The target is a magnesium transporter from Oscillospiraceae, possibly a single domain of it: MVNEQKILEIIEKRRKAHPQDPQKEKLFWFPLRDALGDNEQDALFYLNNIDDDKAVFFSEIYEDVIERFPSNEMENIFKDIIDRAREYMITNDVFE

The starting binder is an 85-residue minibinder: SADERRRAKAERAAAILREEMGPDFAREEAERIRDADGEELEAVVQRALHDLARGVMMSDDPGEVHIHLRGYHRAERRILRLLLQ

Predicted complex (target, then binder):
Amino acid sequence: MVNEQKILEIIEKRRKAHPQDPQKEKLFWFPLRDALGDNEQDALFYLNNIDDDKAVFFSEIYEDVIERFPSNEMENIFKDIIDRAREYMITNDVFE
Amino acid sequence: SADERRRAKAERAAAILREEMGPDFAREEAERIRDADGEELEAVVQRALHDLARGVMMSDDPGEVHIHLRGYHRAERRILRLLLQ
Repeated sequence: MVNEQKILEIIEKRRKAHPQDPQKEKLFWFPLRDALGDNEQDALFYLNNIDDDKAVFFSEIYEDVIERFPSNEMENIFKDIIDRAREYMITNDVFE
Repeated sequence: SADERRRAKAERAAAILREEMGPDFAREEAERIRDADGEELEAVVQRALHDLARGVMMSDDPGEVHIHLRGYHRAERRILRLLLQ
């Protein structure tokens, strides 16, 4: 079962952290992956319904999610997530 | 010595970038990290990774974005782990 409250907590802390915080994996990437739970269909449903802002953060954990849920459906969702994250970052000047 | 350990980390971080991103895509960033003499390595690495992430996400070819982004995150993970050692 996806822990949506935990996802929101992690993302809020991530927004405040240095973009290349050396502890990103421990503090953000693993907890975010784990918050998706262990059921692929629940994770797919959640990831299909995130907004573009969240796509930025989930794009960072692509490898971790694909390792846990190695399916064509998950690959296809992450292609969309990466495209949305890219467009969001370009539109909002995230890399200035 | 501390300088020798820092240089070894810098060389290792640069090698990781070349390994995960290919010999050409991140060459400038890898050289910047390798040549970070006199500057704090963590700060140089963080700037280089930031610039590289921008280069990956601003690429004109969407297919290359997906490939390079996967390489970037693998490199970033390994390099950040190295900095914590």

The binder meets the target mainly through helices 3 and 4. The site comprises the target's H18–Q23 loop, neighbouring K24, E25 and W29, an acidic patch at E60, E63 and D64, and a largely nonpolar stretch from I82 to F95. All complexes here are modelled, so every binding outcome is a prediction rather than a measurement. Mutations are always in the binder, and each mutant is compared with the parent, the best design so far.

## Mutant 1: positions 69 and 80

L69→M with L80→A is predicted to weaken binding greatly. In the parent, these helix 4 leucines rest against the target, L69 on I82 and L80 along Q20, D21, P22 and K24. The mutant cannot be placed reliably. Alanine is probably too small to cover the loop, though the methionine may share the blame.

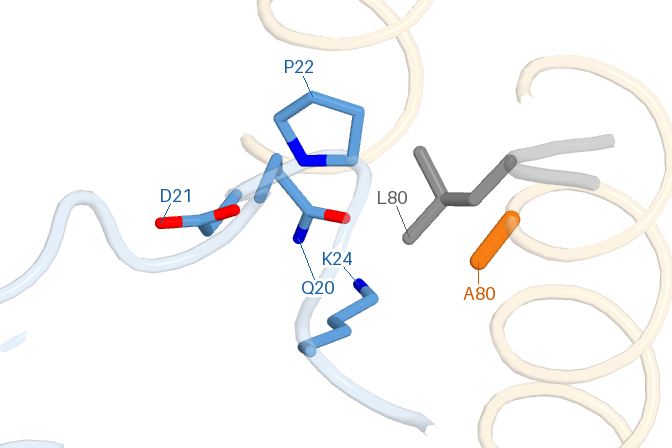
L80→A beside target Q20, D21, P22 and K24, with the old side chain gray, the new one orange and target residues blue. Here and below, any dashes link polar atoms that lie close in one sampled model; the description keeps to bonds found in a majority of the models.

## Mutant 2: positions 72 and 81

For Y72→D and R81→Y, the predicted effect is strongly negative. On helix 4, Y72 hydrogen-bonds to target Q20 and R81 forms a salt bridge with target E25. No dependable complex emerges. Aspartate lacks tyrosine's reach, and the pair shifts the binder's charge toward negative, plausibly a poor match for an acidic partner.

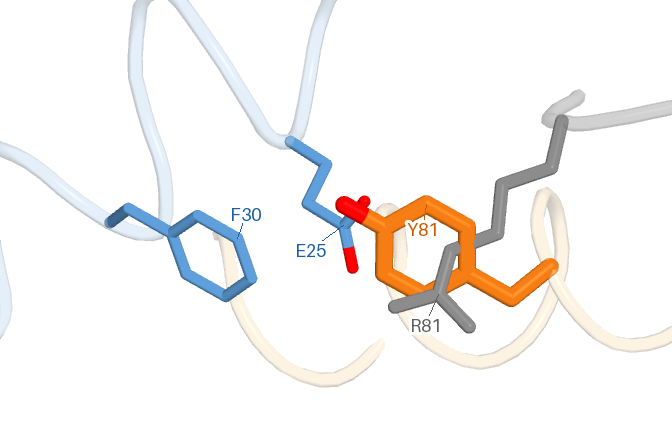
R81→Y near target E25 and F30, with the mutant laid onto the parent's pose.

## Mutant 3: positions 49 and 80

With L49→K and L80→R, the modelled interaction gets much weaker. L49, on helix 3, and L80 both touch target Q20. The mutant's position is uncertain, but charged groups are costly to shield from water, and arginine would also bring positive charge near target K24.

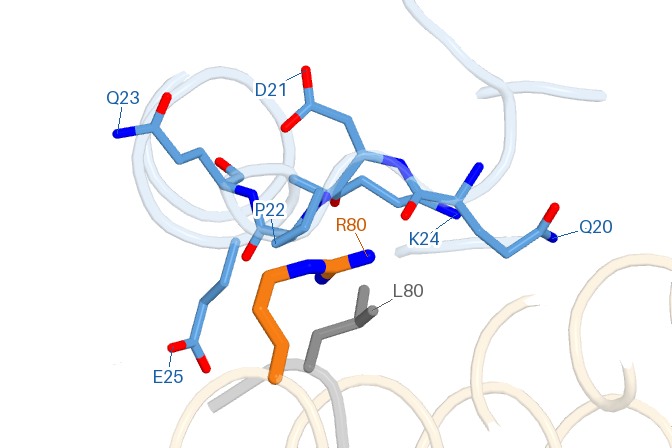
L80→R by target Q20 through E25, with the mutant superposed on the parent's pose.

## Mutant 4: positions 70 and 76

The mutant carrying R70→K and E76→F is expected to be a weaker binder. On the parent's helix 4, R70 lies on target Y62 and pairs with E63, while E76 lies on target W29 and pairs with K24. The new arrangement is unresolved. Lysine keeps its position's charge, but phenylalanine offers nothing to a polar partner.

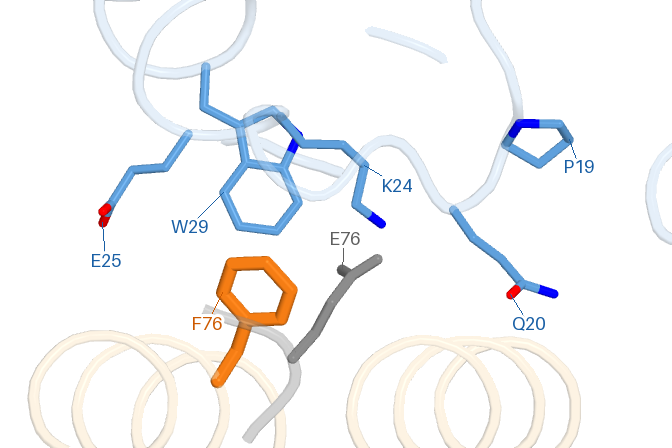
E76→F among target P19, Q20, K24, E25 and W29.

## Mutant 5: positions 76 and 81

Combining E76→M with R81→L is predicted to weaken binding sharply. The parent uses these positions for salt bridges to adjacent target residues, K24 and E25. Neither replacement can form an ion pair, which may be why the model finds no settled binding mode.

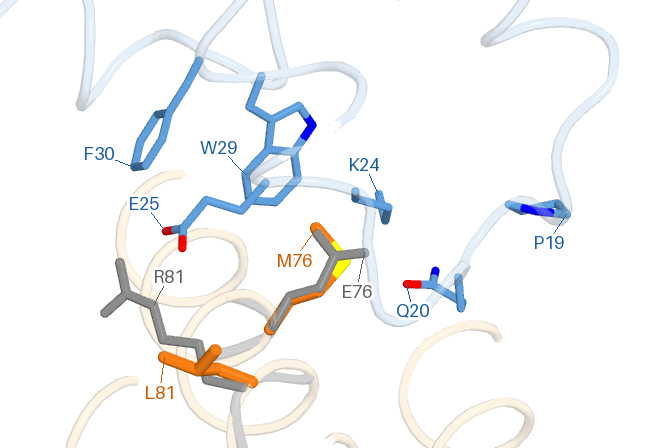
E76→M and R81→L with target P19, Q20, K24, E25, W29 and F30.

## Mutant 6: positions 50 and 76

For H50→Q and E76→Q, the predicted effect is positive. Position 50, on helix 3, switches from target F95 to Q20. Q76 gives up the salt bridge to target K24, stays against W29 and hydrogen-bonds to Q20. Elsewhere, binder R54 pairs with target D93, and binder L83 meets target P22 as binder E42 leaves it.

Glutamine can both donate and accept hydrogen bonds, which likely suits the polar loop. The credit cannot be divided, and both mutations pass into the new parent.

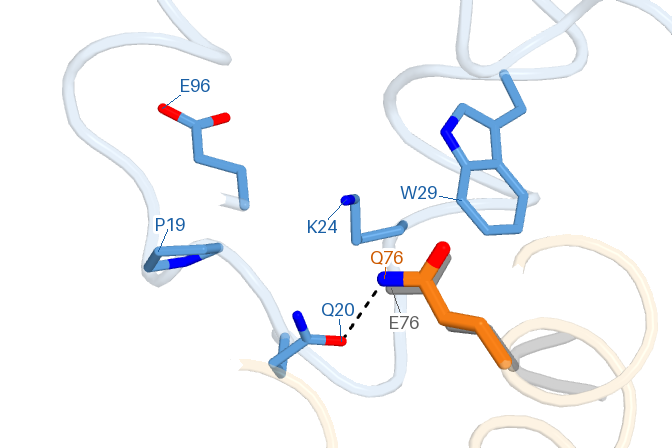
E76→Q with target P19, Q20, K24, W29 and E96.

## Mutant 7: positions 65 and 70

The modelled interaction gets weaker with V65→A and R70→K. On helix 4, alanine still touches target R86, as valine did. Lysine stays on target Y62 but lacks arginine's salt bridge to E63, and binder M58 loses target I90. A shorter reach at 70 and less packing surface at 65 could each contribute.

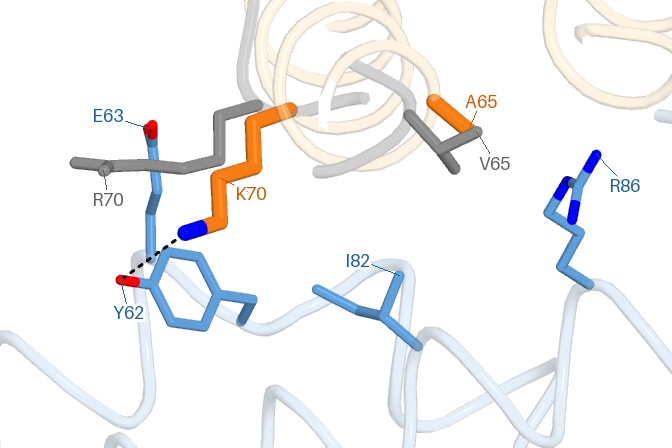
R70→K and V65→A near target Y62, E63, I82 and R86.

## Mutant 8: positions 69 and 73

L69→M together with H73→I is expected to make a much weaker binder. These residues sit a turn apart on helix 4, with L69 against target I82 and H73 against target E60. The mutant has no trustworthy pose. Isoleucine may be a poor neighbour for a carboxylate, and this second loss involving M69 casts suspicion on methionine too.

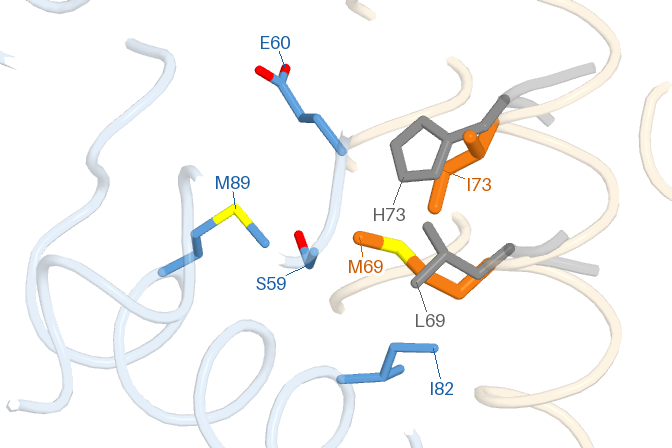
H73→I and L69→M facing target S59, E60, I82 and M89.

## Mutant 9: positions 46 and 66

Q46→M and H66→M are together predicted to weaken binding. On helix 3, M46 keeps contact with target H18 and Q20 but cannot make glutamine's hydrogen bond to the Q20 backbone. On helix 4, M66 keeps target I82, trades K79 for Y62 and loses the hydrogen bond to D83. Binder L80 also parts from target D21. Nonpolar contact apparently does not repay the lost hydrogen bonds.

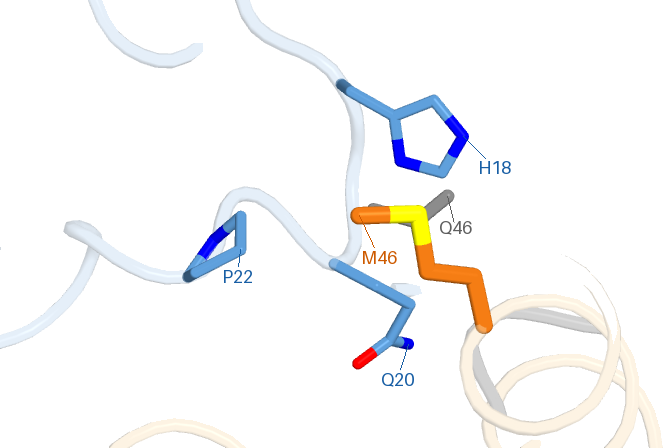
Q46→M beside target H18, Q20 and P22.

## Mutant 10: positions 72 and 81

With Y72→M and R81→K, the predicted effect is heavily negative. In this parent, Y72 hydrogen-bonds to target Q20 and the E96 backbone, while R81 pairs with target E25. The mutant's placement is doubtful. Since lysine keeps the charge, the likely causes are the loss of tyrosine's ring and hydroxyl, of arginine's forked tip, or both.

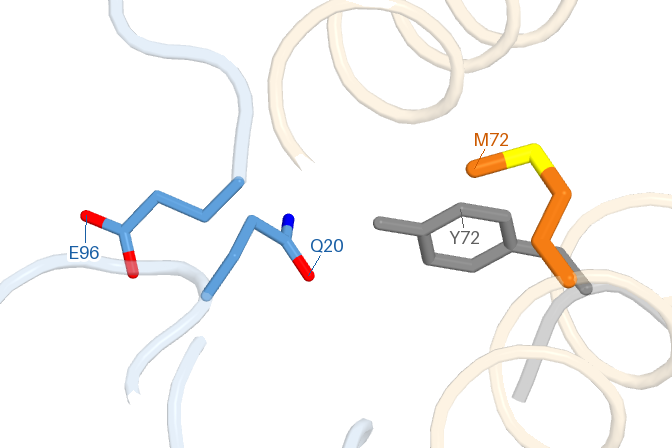
Y72→M near target Q20 and E96, with the mutant overlaid on the parent's pose.

## Mutant 11: positions 53 and 68

The mutant with A53→K and H68→L is expected to be a stronger binder. On helix 3, A53 touches only target E96. Lysine keeps that contact, packs against target M89, hydrogen-bonds to the E96 backbone and forms a salt bridge with E60. Binder E42 returns to target P22, and binder Q50 gains a hydrogen bond to target Q20.

A long nonpolar stem with a positive tip seems well matched to this spot. Position 68, on helix 4, has no lasting target contact with either residue, but an indirect contribution cannot be excluded. Both mutations join the parent.

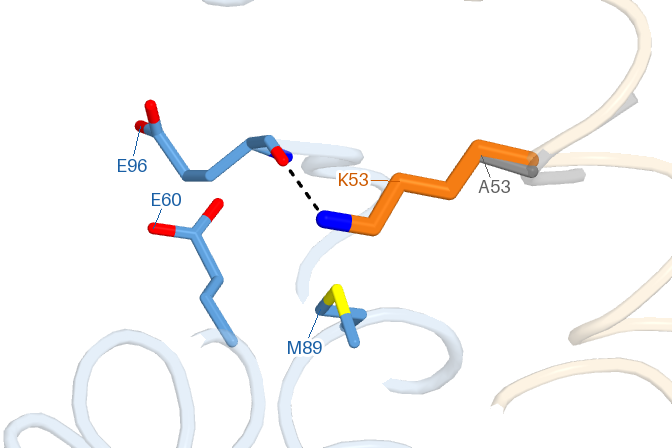
A53→K with target E60, M89 and E96.

## Mutant 12: positions 50 and 73

Q50→F with H73→A is predicted to weaken binding. The parent's Q50 touches target P19 and hydrogen-bonds to Q20 and the F95 backbone, whereas phenylalanine only packs against F95. Alanine at 73 falls short of target E60. Binder M58 picks up target F95, but the extra packing seems not to offset these losses.

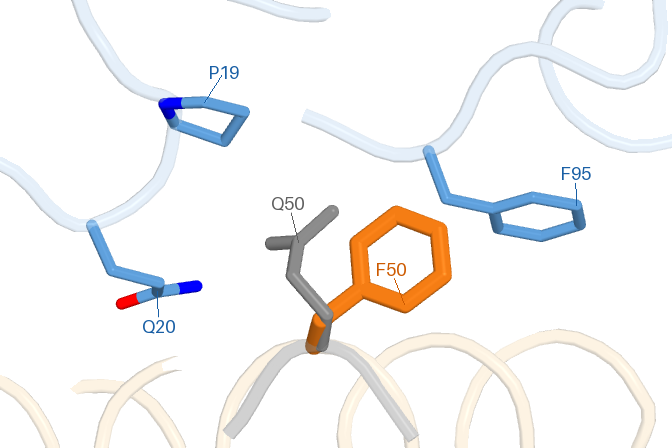
Q50→F near target P19, Q20 and F95.

## Mutant 13: positions 74 and 76

After R74→K and Q76→L, the modelled interaction gets far weaker. On helix 4 of the parent, R74 pairs with target E63, and Q76 hydrogen-bonds to target Q20 while touching W29. No clear pose results. Leucine cannot supply that hydrogen bond, and lysine may hold the glutamate less well than arginine.

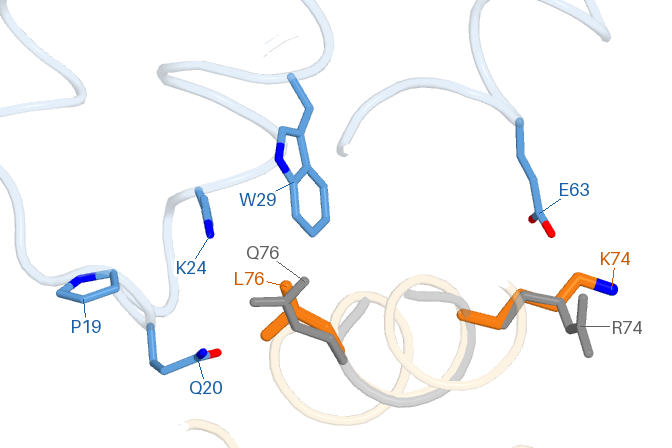
Q76→L and R74→K with target P19, Q20, K24, W29 and E63, the mutant laid onto the parent's pose.

## Mutant 14: positions 46 and 80

The predicted effect of Q46→R and L80→F is negative. R46 hydrogen-bonds to target H18 instead of the Q20 backbone. F80 keeps leucine's contacts and adds target W29, while binder M58 and L84 gain target F95 and Q23, respectively. However, binder Q50 loses target P19 and its hydrogen bond to Q20, and binder L83 loses target P22. The larger side chains may disturb the fit around the loop.

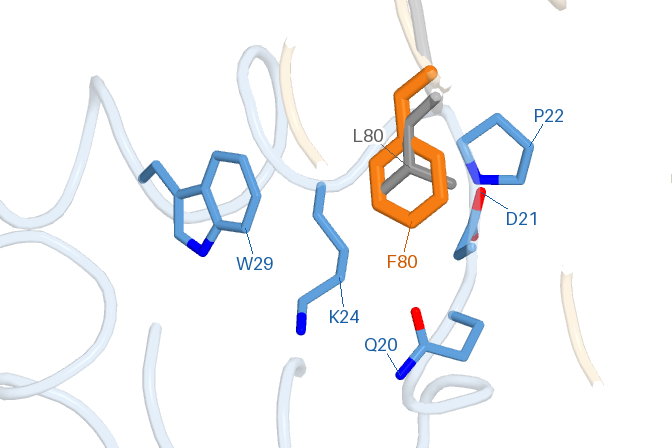
L80→F against target Q20, D21, P22, K24 and W29.

## Mutant 15: positions 50 and 76

Pairing Q50→F with Q76→L is expected to give a far weaker binder. Both glutamines hydrogen-bond to target Q20 in the parent. Neither replacement can, and the model cannot dock the mutant with confidence. F50 accompanied a smaller loss in mutant 12, which retained Q76, suggesting that leucine at 76 adds to the damage.

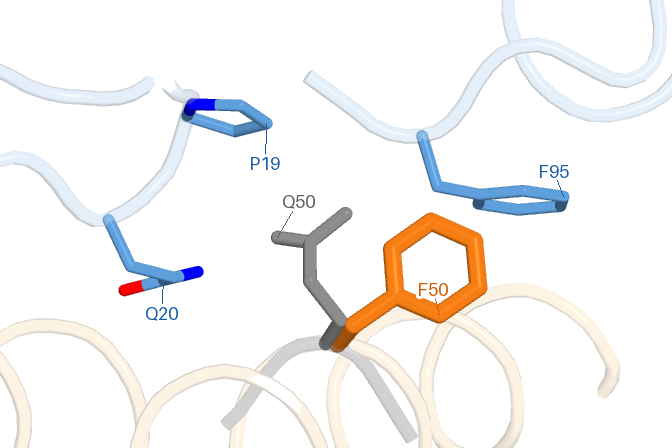
Q50→F by target P19, Q20 and F95, with the mutant superposed on the parent's pose.

## Mutant 16: positions 42 and 57

With E42→F and M57→F, both on helix 3, the modelled interaction gets weaker. F42 still touches target P22. F57, like methionine, lies against target R86, M89 and F95 and hydrogen-bonds through its backbone to R86. Only binder L83's contact with target P22 disappears, so the contacts say little about the cause.

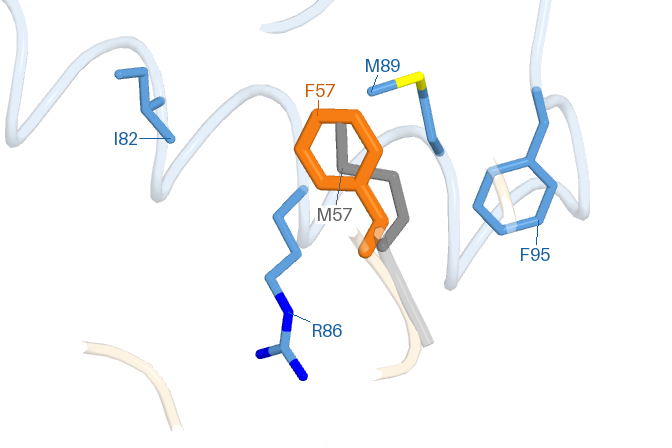
M57→F among target I82, R86, M89 and F95.

## Mutant 17: positions 59 and 84

S59→W plus L84→M is predicted to weaken binding. In the loop between helices 3 and 4, W59 keeps serine's backbone hydrogen bond to target R86, but its ring finds no partner. M84, on helix 4, adds target Q23 to P22. Binder M58 gains target F95 and binder L83 loses target P22. These small exchanges leave the outcome unexplained.

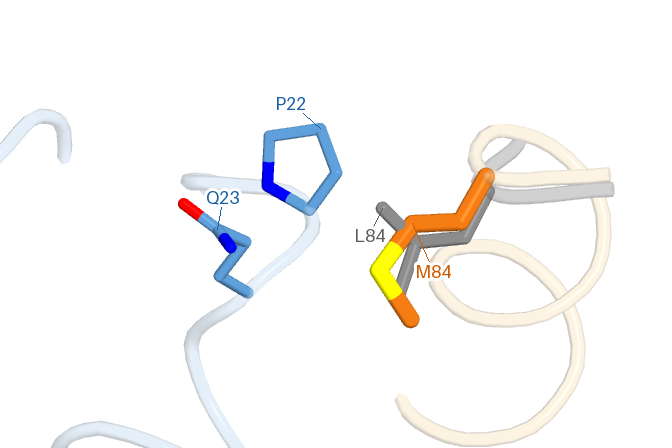
L84→M beside target P22 and Q23.

## Mutant 18: positions 46 and 53

For Q46→F and K53→V, the predicted effect is negative. F46 touches target Q20 but loses H18 and the bond to the Q20 backbone. V53 packs against target F95 and E96, without lysine's salt bridge to E60, contact with M89 or hydrogen bond to E96. Binder E42 and L83 both leave target P22. Polar links again give way to plain packing, probably at a cost.

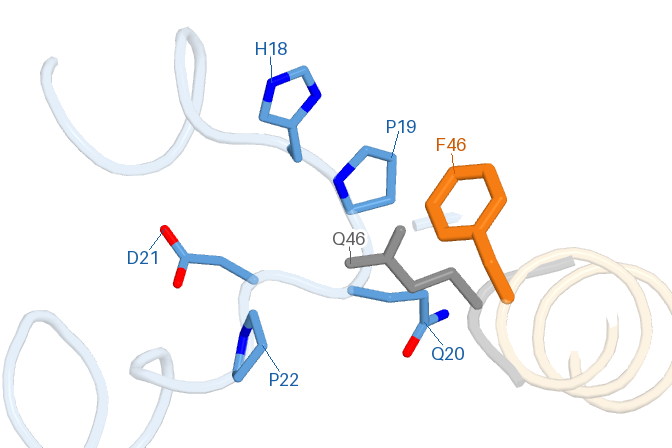
Q46→F along target H18, P19, Q20, D21 and P22.

## The design and its site

The best design is mutant 11, which carries H50→Q, A53→K, H68→L and E76→Q. Its interface is modelled with confidence, and it is expected to be a much stronger binder than the starting design.

Its sequence is: SADERRRAKAERAAAILREEMGPDFAREEAERIRDADGEELEAVVQRALQDLKRGVMMSDDPGEVHILLRGYHRAQRRILRLLLQ

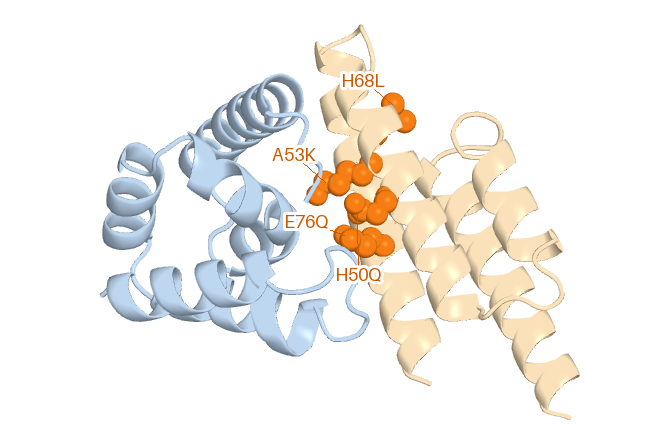
The whole final complex, with the target pale blue, the binder pale orange and the side chains that differ from the start as orange spheres.

Because the mutations come in pairs, preferences at single positions are inferences. The predictions favor a binder that surrounds target Q20 with hydrogen-bonding side chains: glutamine at 46, 50 and 76, and tyrosine at 72. Leucines at binder positions 49, 80, 83 and 84 complete the packing on that loop, and mutants with a smaller, charged or aromatic residue at 80 all fare worse.

For the target's acidic residues, the predictions favor long, positive side chains on the binder: K53 for E60, R54 for D93, R74 for E63, R77 for E25 and D64, and R81 for E25. Along the target's I82–F95 stretch, they support keeping binder M57, V65 and L69 for packing and H66 for its bond to target D83, with binder R70 and H73 nearby on target Y62 and E60.

They argue against replacing hydrogen-bonding residues with nonpolar ones, treating lysine as equivalent to arginine at 70, 74 or 81, and adding aromatic bulk where a smaller side chain already fits.